Designing a minibinder against a Piscirickettsiaceae Sel1 repeat protein

Target, the Sel1 repeat protein: MLALPLQTRASSLQAGVDAFADKDYAQAFKIFKHRSLQGDAIAQFGLAKMYRQGLGMPTDFSKALKWYQKAAQQNYAVAMSHLGEMYEQGLGVQANTETARNWYRMACSNRCSDGCRHLKRLDQTIGH

Starting binder: EEEEEEEEARELFEAVQKIMKRRARRVENRLRNKDLSEEDRREILRDFIDEQKDMTDLVQPVLQKQ

Here is the predicted structure of the unmutated complex.
Amino acid sequence: MLALPLQTRASSLQAGVDAFADKDYAQAFKIFKHRSLQGDAIAQFGLAKMYRQGLGMPTDFSKALKWYQKAAQQNYAVAMSHLGEMYEQGLGVQANTETARNWYRMACSNRCSDGCRHLKRLDQTIGH
Amino acid sequence: EEEEEEEEARELFEAVQKIMKRRARRVENRLRNKDLSEEDRREILRDFIDEQKDMTDLVQPVLQKQ
């Protein structure tokens, strides 16, 4: 890897987000993977999303779960909501509605509206 | 170290806001085309909403720290 200019290094996460926004998934993956290994929760969420949706790569639910979990451990509430969806649908894990409900509740408690919406949906569908 | 993380978060938030504003302006311009069918209009809006949500999801931790 060639040495990067100082301005590129100072904004490398931003470059990953820009690449993702432009659908340059090869570049987005490279940047998000690098920053994910350094513990950056935003990069971990982005990487997990790419694995779950197969953006620039084949879908890999096991890796998506791994990276969503790491982001959730850093209070990334949207990652918690996505974990809830994966447990509800059995994507990469055995389906478990109660585990999904717990993830949605945690996301909702951390101000993720998607988590609150999923929690309400489950409570209305199952009748509590 | 925390001050550097806050600066990076602010820069990322600003970059995302610029991306979202640029996309909104482009969608507004596309929707001024009176030759669009209602199906075309709905598809453009659906894609726009999905893309904007992807961006807000990426910066949610920054919004919670602010």
């Amino acid at each position: 890897m060639l040495a990067l200019p100082l301005q590129t290094r100072a904004s490398s996460l931003q470059a990953g987000v820009d690449a993702f926004a432009d659908k340059d998934y090869a570049q987005a993956f490279k940047i998000f993977k690098h920053r994910s290994l350094q513990g950056d929760a935003i990069a971990q969420f982005g990487l997990a999303k790419m694995y779950r949706q197969g953006l620039g790569m084949p879908t890999d639910f096991s890796k998506a779960l791994k990276w969503y979990q790491k982001a959730a451990q850093q209070n990334y509430a949207v990652a918690m909501s996505h974990l809830g969806e994966m447990y509800e649908q059995g994507l990469g894990v055995q389906a478990n509605t109660e585990t999904a409900r717990n993830w949605y509740r945690m996301a909702c408690s951390n101000r993720c509206s998607d988590g609150c919406r999923h929690l309400k949906r489950l409570d209305q569908t199952i009748g509590h | 170290e925390e001050e550097e993380e806050e600066e990076e978060a602010r820069e990322l938030f600003e970059a995302v806001q610029k991306i979202m504003k640029r996309r909104a302006r482009r969608v507004e311009n596309r929707l001024r085309n009176k030759d669009l069918s209602e199906e075309d209009r709905r598809e453009i809006l659906r894609d726009f909403i999905d893309e904007q949500k992807d961006m807000t999801d990426l910066v949610q931790p920054v919004l919670q720290k602010q």

Nothing was measured in a lab: every structure was predicted, and every effect was judged from the modelled interface.

Round 1. The first changes to the binder were Glu8→Arg/Arg23→Tyr/Gln60→Tyr. Glu8 had grazed target Ala10, while Arg23 and Gln60 had hydrogen-bonded to the target backbone at Ala21 and Val78. By the model, the variant was less likely to bind, so the starting binder remained the parent sequence, the one to build on. No reliable pose emerged to show why.

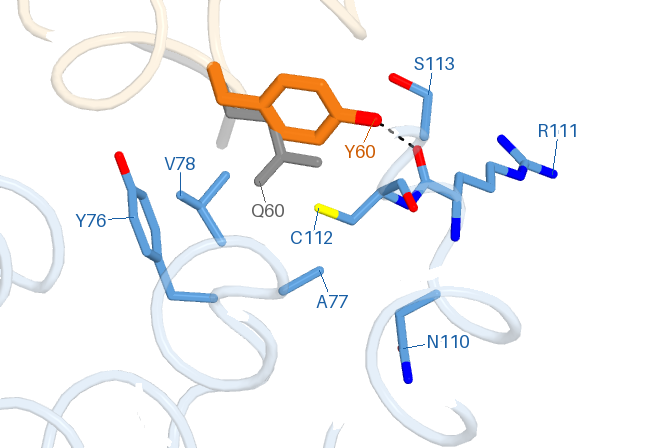
Gln60→Tyr near target Val78, with the old side chain gray, the new one orange and target residues blue. Dashes in these pictures mark polar contacts in a single prediction; the text counts only contacts that most of the models share.

Round 2. Leu12→Met/Gln60→Asn/Val62→Ile altered residues that had touched target Gln14, Val78 and, faintly, Ile42. The set was predicted to destabilize the complex and was dropped. Although these changes were conservative, the binder's placement became uncertain.

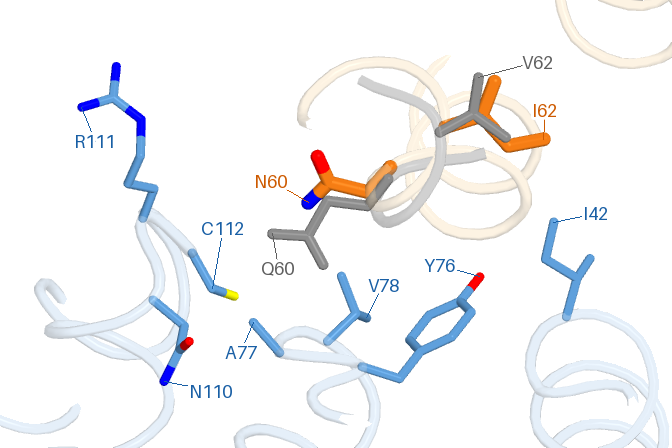
Gln60→Asn/Val62→Ile overlaid on the parent's pose, near target Val78 and Ile42.

Round 3. Arg23→Tyr/Pro61→Gln/Gln64→Glu replaced a proline resting on target Tyr76 and two residues hydrogen-bonded to the target backbone, at Ala21 and Asn110. Weaker binding was predicted, and the parent sequence stayed. Losing those contacts may have mattered, but there was no dependable pose to check.

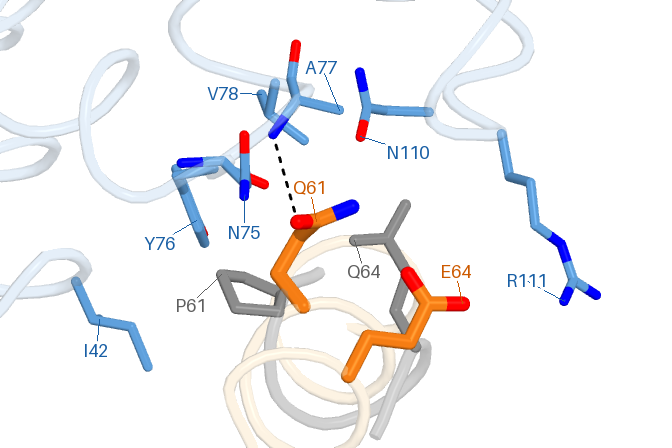
Pro61→Gln/Gln64→Glu near target Tyr76 and Asn110.

Round 4. Leu58→Phe changed a residue in the binder's second helix that had lain against target Val17 and Phe45. It was predicted to stabilize the complex and entered the parent sequence. The ring kept both partners and also reached target Phe20, Phe32 and Gly46, probably filling this aromatic pocket more fully than leucine had.

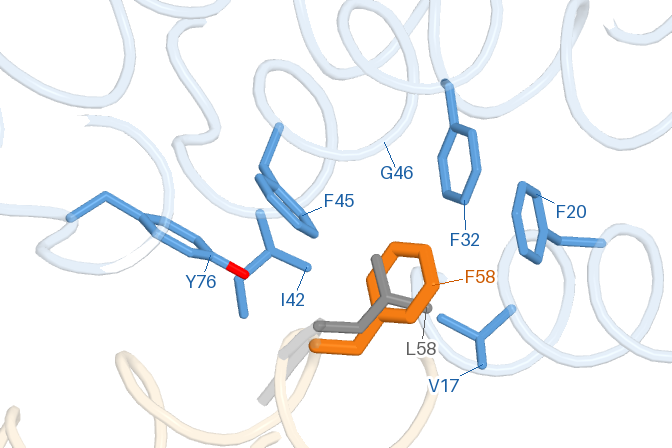
Leu58→Phe among target Val17, Phe20, Phe32 and Phe45.

Round 5. Phe58→Met exchanged the ring in that pocket for a flexible chain. The variant was predicted to bind more weakly, so Phe58 stayed. Methionine touched target Val17, Phe20 and Phe45 but missed Phe32 and Gly46, suggesting that shape and bulk mattered as well as hydrophobicity.

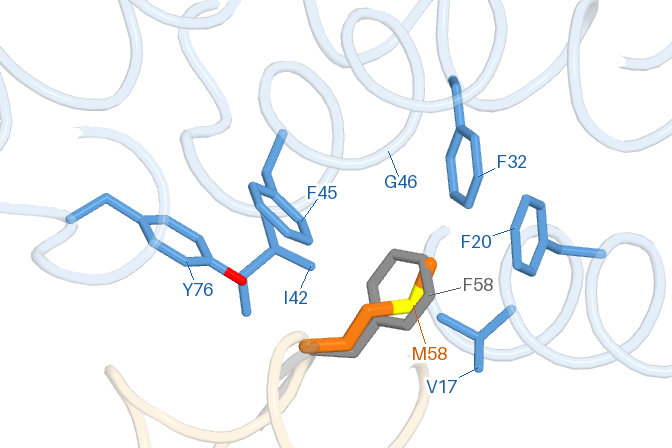
Phe58→Met among target Phe20, Phe32, Phe45 and Gly46.

Round 6. Next came Glu51→Leu. The glutamate had initially paired with target Lys23, but by now had no steady partner. The model judged the variant more likely to bind, and it became the parent sequence. Leu51 settled against target Ala21, whose methyl group plausibly suited a nonpolar neighbor better than a charged one.

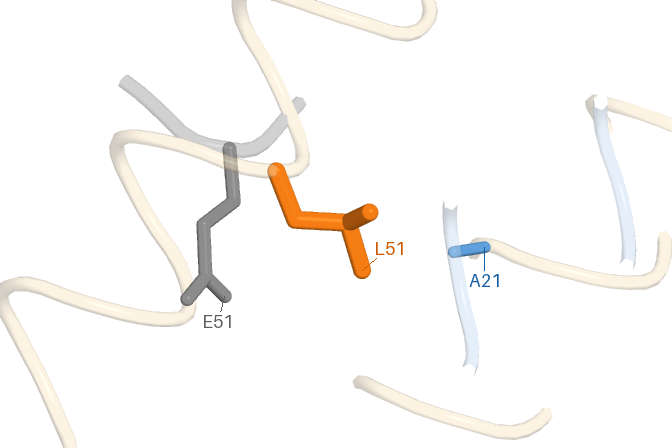
Glu51→Leu beside target Ala21.

Round 7. Glu8→Leu/Ile19→Phe/Asp54→Glu involved both binder helices. Glu8 and Asp54 had formed salt bridges with target Arg35 and Lys49, and Ile19 had covered target Val17, Asp18 and Ala21. The changes were predicted to destabilize the complex severely and were discarded. The model found no convincing pose. A lost charge pair or crowding by larger side chains could have been responsible.

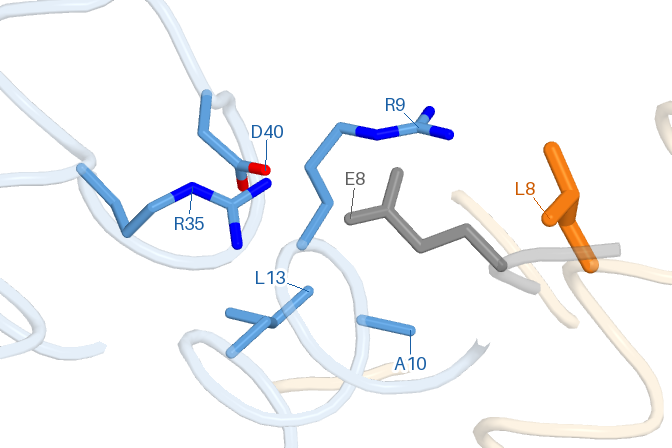
Glu8→Leu overlaid on the parent's pose, near target Ala10, Arg35 and Asp40.

Round 8. In Glu7→Gln/Lys53→Leu/Phe58→Leu, the old residues had, respectively, brushed target Leu6, paired with target Asp114 and filled the aromatic pocket. Binding became far less likely, by the model, and the parent sequence stood. The pose was unresolved. Undoing round 4 probably contributed, perhaps along with losing the lysine's salt bridge.

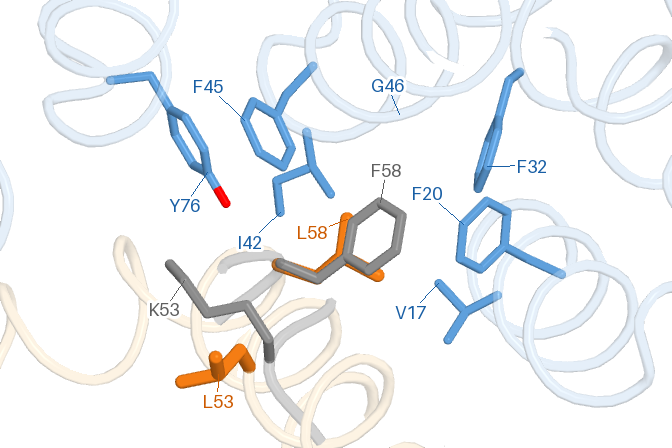
Phe58→Leu/Lys53→Leu, shown with target Phe20, Phe32 and Phe45.

Round 9. Glu4→Pro/Asp57→Leu/Gln64→Pro followed. Glu4 had paired with target Arg9, Asp57 had sat on target Phe45 and Val78 near the like-charged Asp114, and Gln64 had hydrogen-bonded to target Asn110 and Arg111. The variant was predicted to bind more weakly and was set aside. Leu57 kept the packing, but neither proline held a contact, and binder Lys53 lost its salt bridge. Proline's tendency to disrupt helices may have outweighed any relief of repulsion.

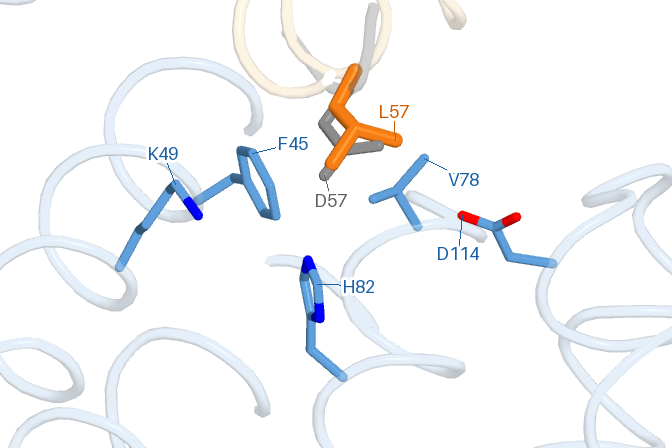
Asp57→Leu near target Phe45, Val78 and Asp114.

Round 10. Glu11→Asp/Ile19→Tyr/Phe58→Met changed the pocket ring, a glutamate touching target Ala10 and Gln14, and the isoleucine over target Val17, Asp18 and Ala21. Much weaker binding was predicted, and nothing was kept. Asp11 made no lasting contact, while Tyr19 hydrogen-bonded to target Asp22 but left Val17 and Asp18. Binder Arg22 also lost its salt bridge to target Asp22. Met58 stayed in the pocket but, given round 5, probably shared the blame.

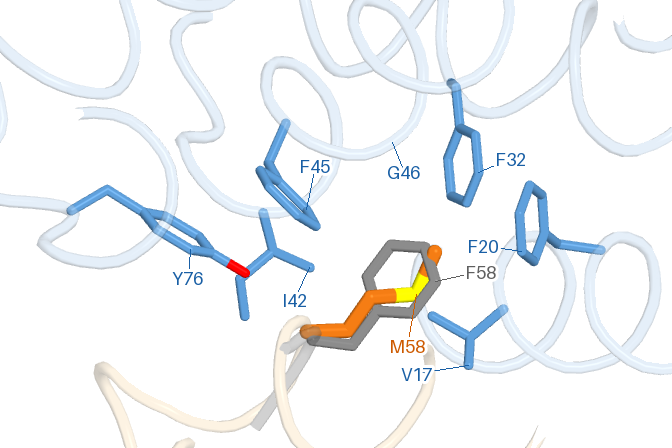
Phe58→Met surrounded by target Val17, Phe20, Phe32 and Phe45.

Round 11. Glu5→Lys/Ala9→Glu/Asn29→Arg altered first-helix positions with no steady hold on the target. Together they were predicted to stabilize the complex, and all joined the parent sequence. The new residues made no steady contacts either, although binder Glu8 gained packing and a hydrogen bond with target Leu13. The benefit may have been indirect, and could not be assigned to one change.

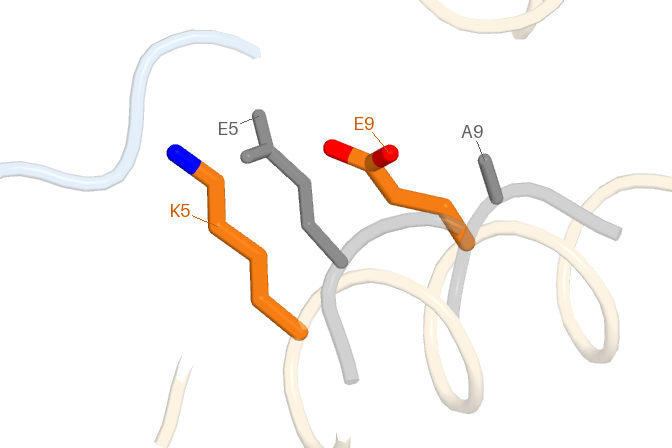
Glu5→Lys/Ala9→Glu, with no target residue close enough to draw.

Round 12. Leu12→Tyr/Ala15→Leu/Pro61→Lys enlarged three interface residues. Leu12 had touched target Val17 and Ile42, Ala15 target Gln14, and Pro61 target Ile42 and Tyr76. The model found this variant far less likely to bind, and it was dropped. It could not be placed with confidence, possibly because larger, more polar groups fitted poorly around target Ile42.

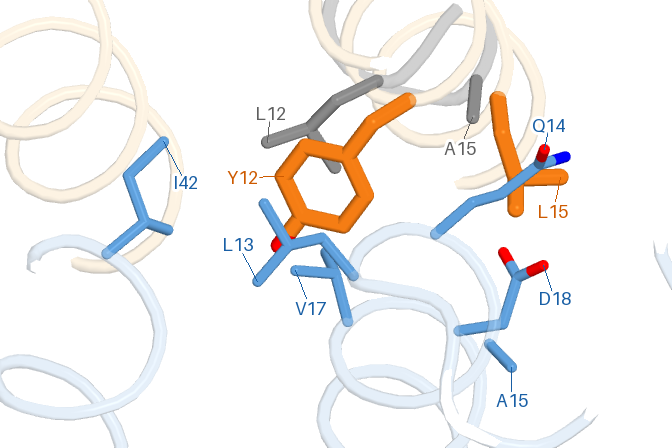
Leu12→Tyr/Ala15→Leu overlaid on the parent's pose, near target Gln14, Val17 and Ile42.

Round 13. Leu45→Ile swapped isomers at a second-helix position lacking a regular target partner. Predicted binding was essentially unchanged, and the parent sequence kept leucine. Isoleucine found no partner either, which likely explained the indifference.

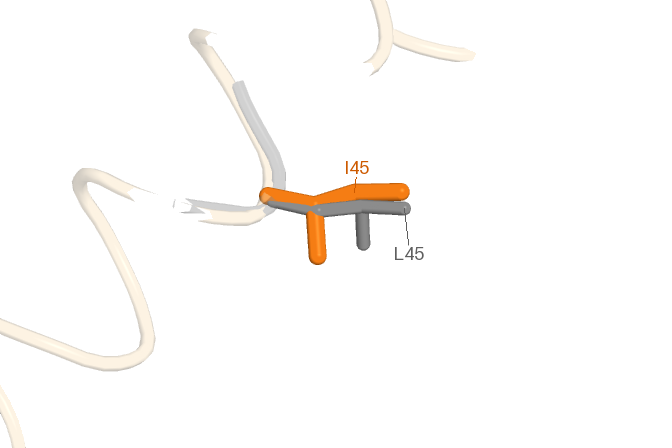
Leu45→Ile, with no target residue near enough to show.

Round 14. In Ala15→Asn/Arg30→Leu/Leu51→Gln, Ala15 had rested on target Gln14 and Leu51 on target Ala21, while Arg30 had no steady contact. The combination was predicted to destabilize the complex and was not retained. Asn15 hydrogen-bonded to target Asp18, but binder Ile19 lost its contact there, and Gln51 only skimmed target Lys23. Giving up the nonpolar contact from round 6 was a plausible cost.

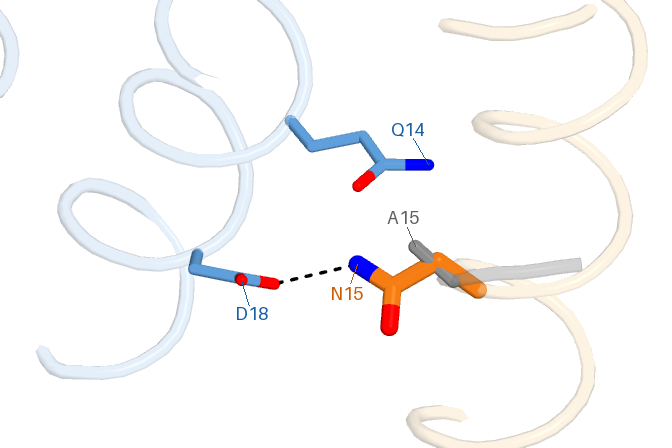
Ala15→Asn beside target Gln14 and Asp18.

Round 15. Glu1→Ser/Ala15→Phe/Arg23→Leu replaced an unengaged terminal residue, the alanine on target Gln14, and the arginine bonded to target Ala21's backbone. This variant was predicted to bind more tightly and became the parent sequence. Phe15 lay across target Gln14 and Asp18, Leu23 scarcely reached Ala21, and Ser1 stayed free. Binder Arg26 gained a salt bridge to target Asp22, and binder Leu12 and Met55 added packing. The ring's broader coverage may have helped, though it was never tested alone.

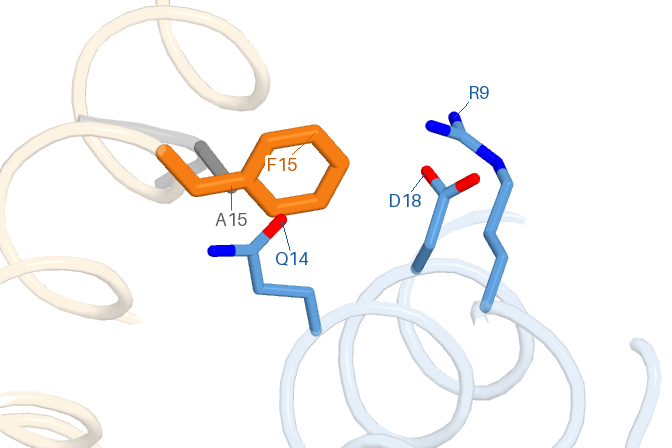
Ala15→Phe near target Arg9, Gln14 and Asp18.

Round 16. Arg22→Leu/Asp54→Phe/Gln66→Glu came next. Arg22 had formed salt bridges with target Asp18 and Asp22, Asp54 had paired with target Lys49, and Gln66 had made a backbone hydrogen bond to target Arg111. The changes were predicted to destabilize the complex greatly and were rejected. No trustworthy pose remained, but removing charge pairs from both helices was a likely cause.

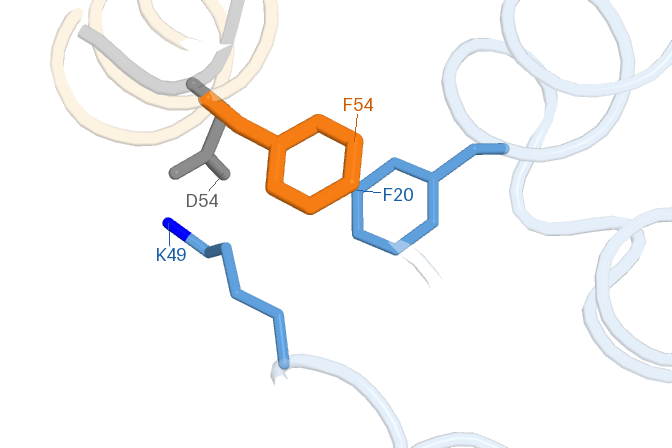
Asp54→Phe beside target Phe20 and Lys49.

The best design came from round 15 and also carried the changes from rounds 4, 6 and 11. By the model, it was far more likely to bind than the starting binder, and its interface was predicted with confidence.

Final binder: SEEEKEEEERELFEFVQKIMKRLARRVERRLRNKDLSEEDRREILRDFIDLQKDMTDFVQPVLQKQ

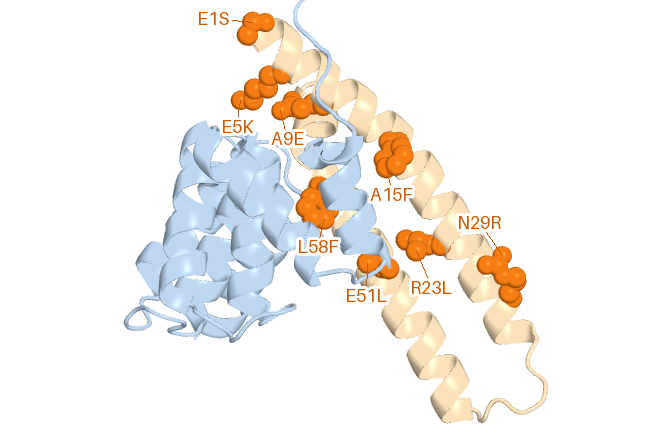
The final complex, with the target pale blue, the binder pale orange and side chains that differ from the start as orange spheres.

Against this target, the predictions favored a nonpolar center bordered by complementary charges. The clearest evidence, from single changes, supported phenylalanine at binder position 58, in the pocket of target Phe20, Phe32 and Phe45, and leucine at 51, against target Ala21. Grouped changes pointed less firmly to phenylalanine at 15 and to keeping the aliphatic Leu12, Ile19 and Pro61. Around that center, the favored binder had acids at 8 and 54 facing target Arg35 and Lys49, arginines at 22 and 26 facing the target's Asp18 and Asp22 patch, and lysine at 53 facing target Asp114.

The predictions disfavored leucine or methionine at binder position 58. They also went against combinations that removed those salt bridges, put large rings at 12 or 19, or replaced the binder's Gln60 or Gln64, although no single change in those sets was isolated as the cause.